Q: The target is an SCP domain-containing protein from a flowering plant (Mesangiospermae), possibly a single domain of it: MDTSLLIRYQRDKKSCQFADMSSTKYGMNQLWASGIPVTPQAAVESWVEKKKYYNNVNNTCAPHHNCGVYKQVVWRNSTEVGCAQAKCSKDHVTLIICLYYPPGNVIGQKPY

The starting binder is a nanobody: EVQLVESGGGLVQAGGSLRLSCVASGISIDGNVLAWYRQPPGNERDWVATILLGLTGYADSVKGRFTVSRDNAKNTLYLQMNSLEPEDTATYYCWDQNYRIWGQGTLVTVSS

Where does it sit?

A: The site spans target strand residues Gln30 to Ser34, a helical stretch including Lys50, Lys52 and Tyr53, and loops bearing Phe18, Gly35, Ile36 and His64 to Asn66. Numbering is sequential along each chain, not an antibody scheme. All structures and binding effects here are computed rather than measured. The best design so far serves as each mutant's reference.

Q: What does Gly26Asp/Ser28Thr/Gly57Lys do? In CDR1, Gly26 and Ser28 make backbone hydrogen bonds to target His64, and Ser28 contacts His65. Gly57 in CDR2 grazes target Gly35 and Ile36.

A: Predicted binding is far weaker. No reliable pose emerges, so contacts cannot explain the loss.

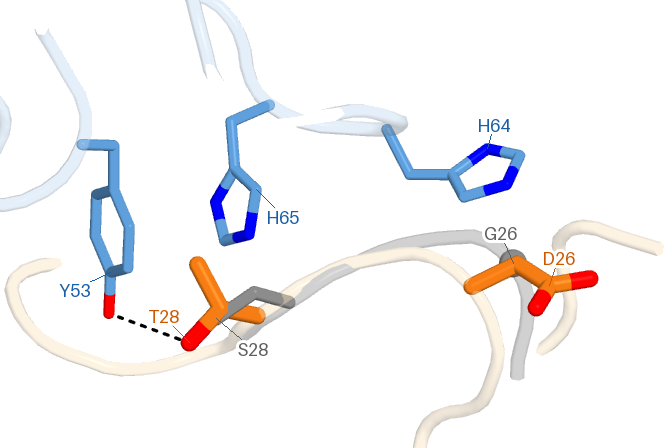
Ser28Thr and Gly26Asp, with old side chains gray and new ones orange, appear with target Tyr53, His64 and His65 in blue. In every panel, a dashed line is a polar contact in that particular model; a bond that most other predictions lack is treated as absent in the text.

Q: And Gly26Leu/Ser28Asp/Asn32His? Besides those CDR1 contacts, this involves Asn32's hydrogen bond to target Lys50.

A: The mutant underperforms in silico. Leu26 rests on target His64, Asp28 bonds with target Lys52 and Tyr53, and His32 keeps the Lys50 bond. Losing the backbone bonds to His64, plus binder Asp30's bonds to Lys50 and Tyr53, may outweigh the gains.

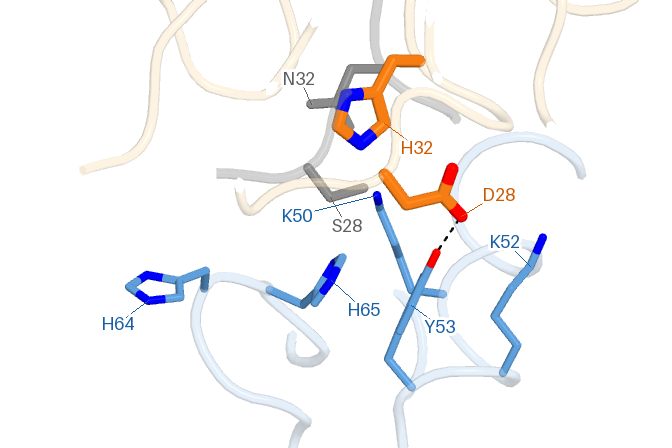
Ser28Asp and Asn32His are shown with target Lys50, Lys52, Tyr53, His64 and His65.

Q: What if Asn32Asp alone changes that partner of target Lys50?

A: The predicted effect is neutral, and the reference stays. A salt bridge replaces the hydrogen bond, perhaps gaining only what desolvating the charges costs.

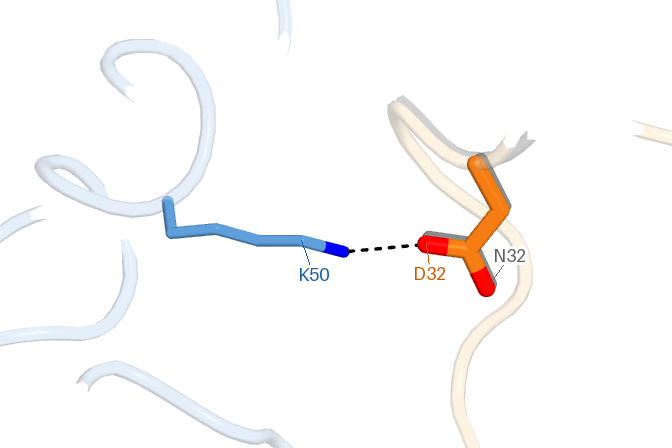
Asn32Asp is shown with target Lys50.

Q: How about Ile29Leu/Val33Asn/Gly54Ser? Only Val33, in CDR1, has steady contacts, against target Leu31 and Ala33.

A: Predicted binding is about the same. Asn33 hydrogen-bonds to the backbone of target Trp32, possibly offsetting the lost hydrophobic contact.

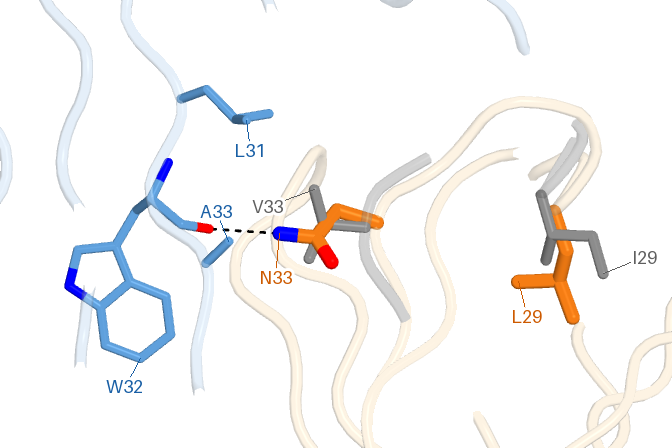
Val33Asn and Ile29Leu appear with target Leu31, Trp32 and Ala33.

Q: What about Gly26Tyr/Gly57Thr/Asn98Phe? Gly26 bonds to target His64, Gly57 skims target Gly35 and Ile36, and Asn98 in CDR3 has no steady partner.

A: The combination is computed to be favorable and becomes the reference. Tyr26 lies against His64, while Thr57 contacts Ile36 and bonds to Gly35's backbone. Phe98 settles onto target Lys50, Asn66 and Val69. Added aromatic packing plausibly helps, though this mutant cannot apportion credit.

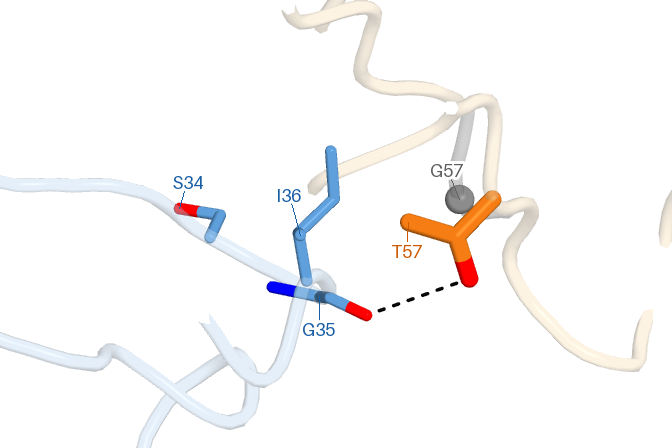
Gly57Thr is shown with target Ser34, Gly35 and Ile36.

Q: How does Asp30Asn/Phe98Tyr/Tyr99Arg fare? Asp30 sits near target Glu49, salt-bridges to Lys52 and makes a backbone bond to Lys50. Phe98 occupies the patch just described, and Tyr99 brushes target His64 to Asn66.

A: The predicted effect is strongly negative. Asn30 bonds to target Tyr53, Tyr98 adds bonds to target Asn66, and Arg99 remains peripheral. Removing the salt bridge while making the binder more positive near two target lysines may be responsible.

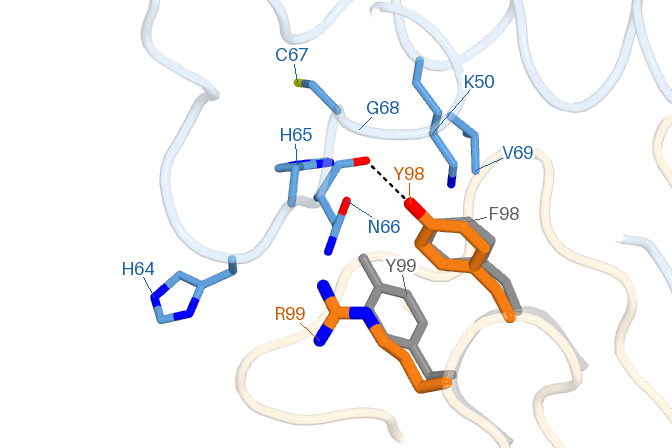
Phe98Tyr and Tyr99Arg appear with target Lys50 and His64 through Val69.

Q: Thr57Gly restores the original residue, removing threonine's bond to target Gly35 and its packing there and on Ile36. What happens?

A: It outperforms the reference in silico and replaces it, keeping Tyr26 and Phe98. Gly57 hardly reaches the target, but binder Leu52 now packs against target Leu31 and Ile36, and binder Ser28 trades target His65 for Tyr53. Glycine may let CDR2 seat more comfortably.

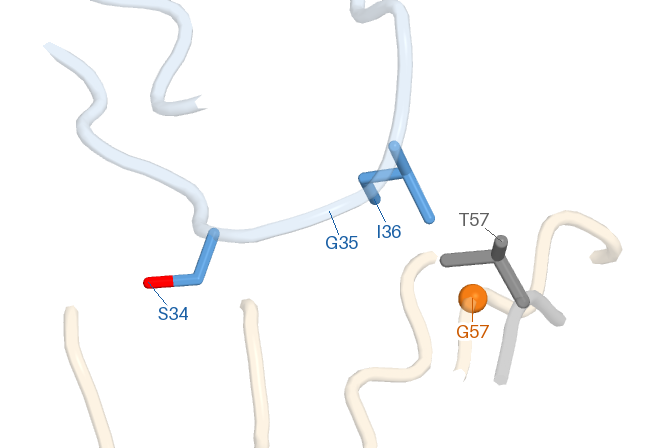
Thr57Gly is shown with target Ser34, Gly35 and Ile36.

Q: And Ser28Val/Leu55Trp/Trp95Phe? Ser28 hydrogen-bonds to target Tyr53, Leu55 in CDR2 grazes target Ile36, and Trp95 in CDR3 contacts target Phe18 and Trp32.

A: This is predicted to destabilize the complex. Val28 leans on target His65, Trp55 finds no steady partner, and Phe95 retains only Trp32. The lost Tyr53 contact may contribute, but no substitution is isolated.

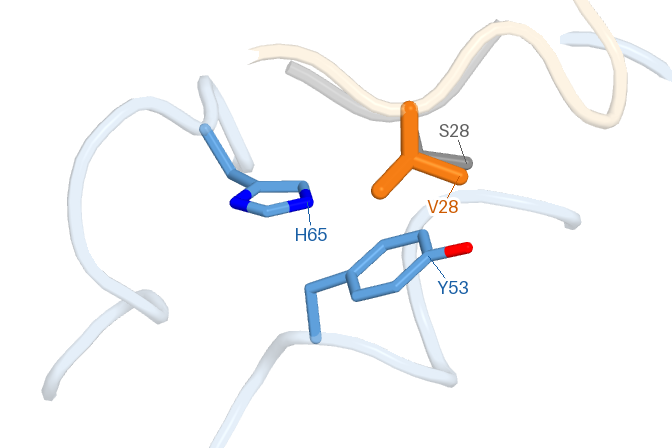
Ser28Val is shown with target Tyr53 and His65.

Q: What about Tyr26Gly/Val33Asn/Phe98Glu? Tyr26 covers target His64, Val33 covers target Leu31 and Ala33, and Phe98 covers target Lys50, Asn66 and Val69.

A: Predicted binding is much weaker. Gly26 bonds to His64, Asn33 bonds to target Trp32's backbone, and Glu98 salt-bridges to Lys50. These polar links apparently cannot replace the packing. Val33Asn appears in an earlier neutral mutant, so suspicion falls more on losing the rings.

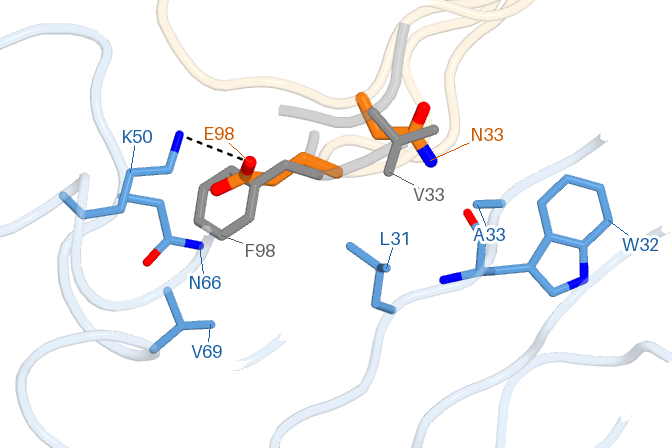
Phe98Glu and Val33Asn appear with target Leu31 to Ala33, Lys50, Asn66 and Val69.

Q: Arg100 in CDR3 lies against target Phe18. What does Arg100Lys do?

A: Computed binding hardly moves. Lysine keeps the contact, presumably because it also offers a long aliphatic stem.

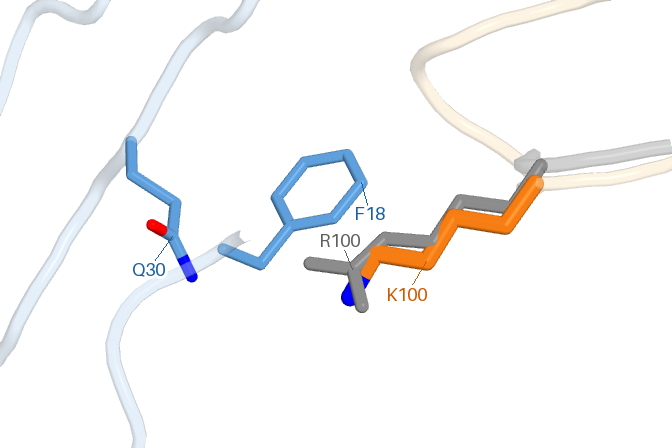
Arg100Lys is shown with target Phe18 and Gln30.

Q: And Gly57Trp, where glycine just skims target Gly35 and Ile36?

A: It is computed to be highly unfavorable. Trp57 packs against target Gly35, Ile36 and Pro37, but binder Leu52 leaves target Leu31, and binder Gly31 loses its backbone bond to target Ser46. As with threonine, a side chain here seems to disturb the fit elsewhere.

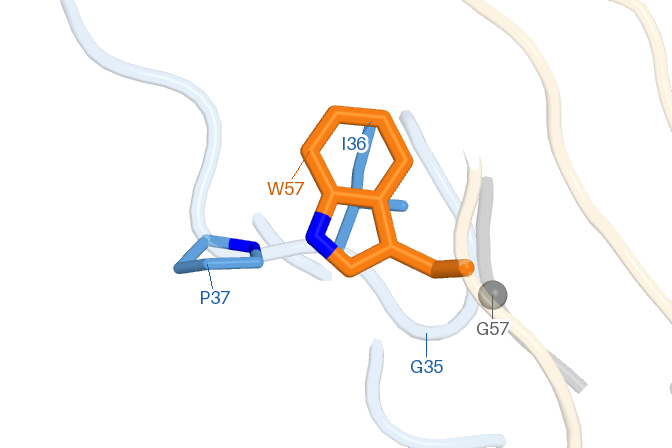
Gly57Trp is shown with target Gly35, Ile36 and Pro37.

Q: Ser28 touches and hydrogen-bonds to target Tyr53. How does Ser28Tyr compare?

A: It roughly ties the reference in silico. The ring contacts target Tyr53 and His65, while binder Asp30 picks up a bond to Tyr53, which may compensate for serine's.

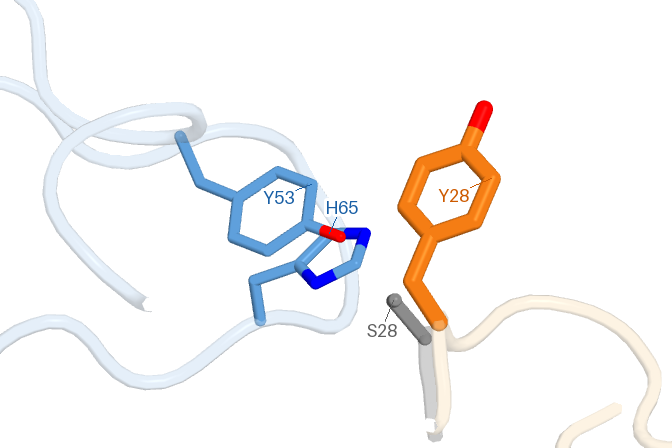
Ser28Tyr is shown with target Tyr53 and His65.

Q: What of Tyr26Thr, replacing the ring that rests on target His64?

A: The predicted effect is negligible. Thr26 makes a backbone bond to His64 instead. The ring thus looks dispensable, pointing indirectly to Phe98 as the more valuable of the two aromatics.

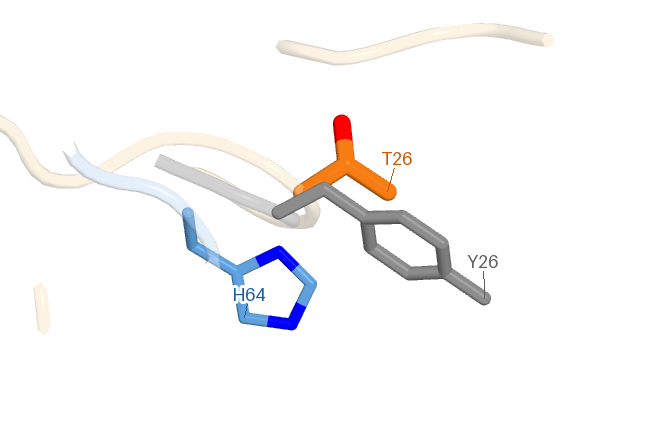
Tyr26Thr appears with target His64, with the old binder laid onto the new pose.

Q: Ile27 in CDR1 lightly touches target His64 and His65. What about Ile27Tyr?

A: Predicted binding is essentially unchanged. Tyrosine touches them just as lightly, so its extra bulk probably goes unused.

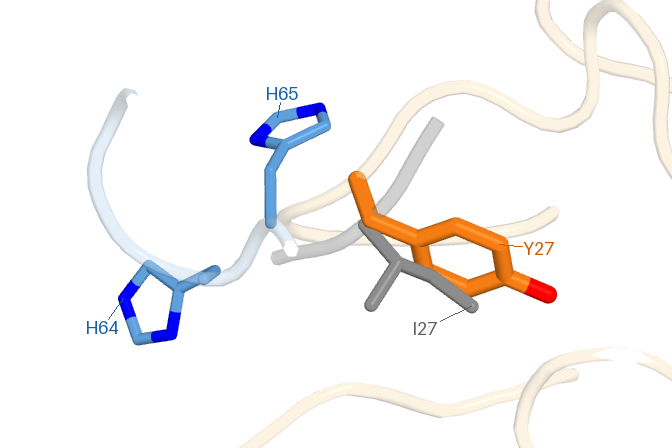
Ile27Tyr is shown with target His64 and His65.

Q: And Trp95Ile, at the contact with target Phe18 and Trp32?

A: It is computed to be neutral. Ile95 has no steady target contact, and binder Trp47 and Thr50 gain bonds to target Ser34 as binder Tyr37 loses one. That rearrangement may offset the missing packing.

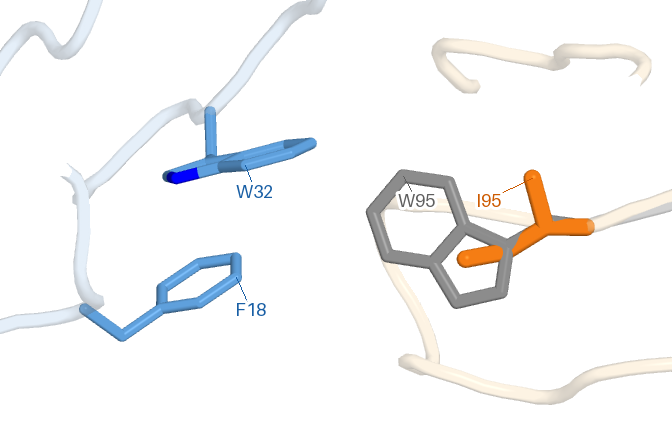
Trp95Ile is shown with target Phe18 and Trp32.

Q: Ile29 in CDR1 has no lasting target contact. What does Ile29Phe do?

A: Predicted binding is stronger, making this the reference. Phe29 has no steady target contact either, but binder Ile27 now packs against target His65, and binder Asp30 gains bonds to target Lys50 and Tyr53. The ring may act indirectly by shaping CDR1.

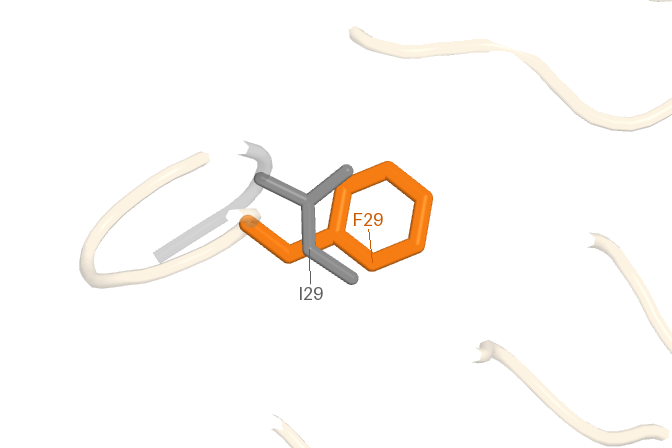
Ile29Phe is shown with no target residue close enough to draw.

Q: How about Arg100Met, where arginine rests on target Phe18?

A: The mutant performs about equally in silico and is not kept. Met100 has no steady partner, and binder Gln97 also leaves Phe18, suggesting that this edge contributes little.

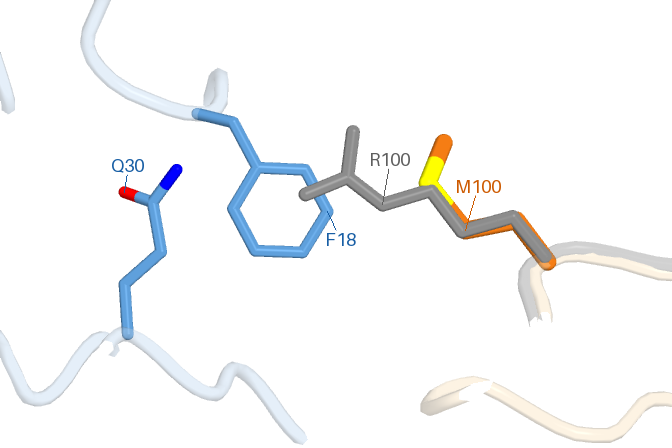
Arg100Met is shown with target Phe18 and Gln30.

Q: Which design is best overall?

A: The one carrying Gly26Tyr/Ile29Phe/Asn98Phe, with a confidently modelled interface and far stronger predicted binding than the start: EVQLVESGGGLVQAGGSLRLSCVASYISFDGNVLAWYRQPPGNERDWVATILLGLTGYADSVKGRFTVSRDNAKNTLYLQMNSLEPEDTATYYCWDQFYRIWGQGTLVTVSS

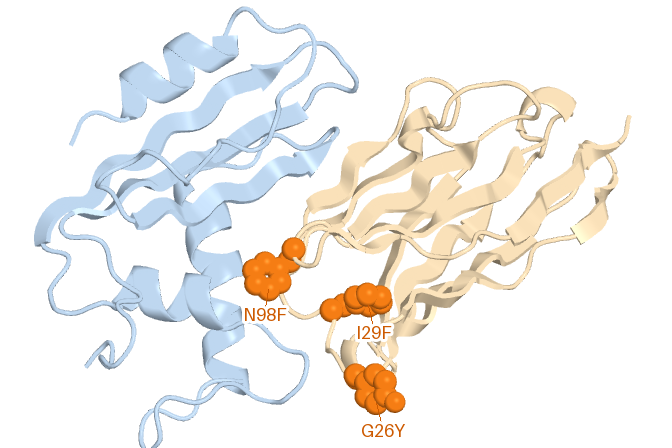
The final complex shows the target in pale blue and the binder in pale orange, with side chains that differ from the start as orange spheres.

Q: What does this target want from a binder?

A: The predictions favor phenylalanine at binder position 98, against target Lys50, Asn66 and Val69, although that substitution is never isolated. They also favor Phe29, apparently supporting CDR1, and Gly57, leaving room beside target Gly35 and Ile36. The best design retains Asp30 opposite target Lys52, with Ser28 and Asn32 hydrogen-bonding to target Tyr53 and Lys50. Binder Val33, Trp47 and Leu52 supply hydrophobic packing along the target strand and adjoining loop, while Tyr37 and Thr50 bond to target Ser34.

Binder positions 26, 27, 28, 32, 95 and 100 tolerate the single substitutions tried. The predictions argue against bulk at 57, and against combinations that swap packing for polar groups or remove Asp30 while adding positive charge. A new hydrogen bond or salt bridge is not enough by itself to improve predicted binding.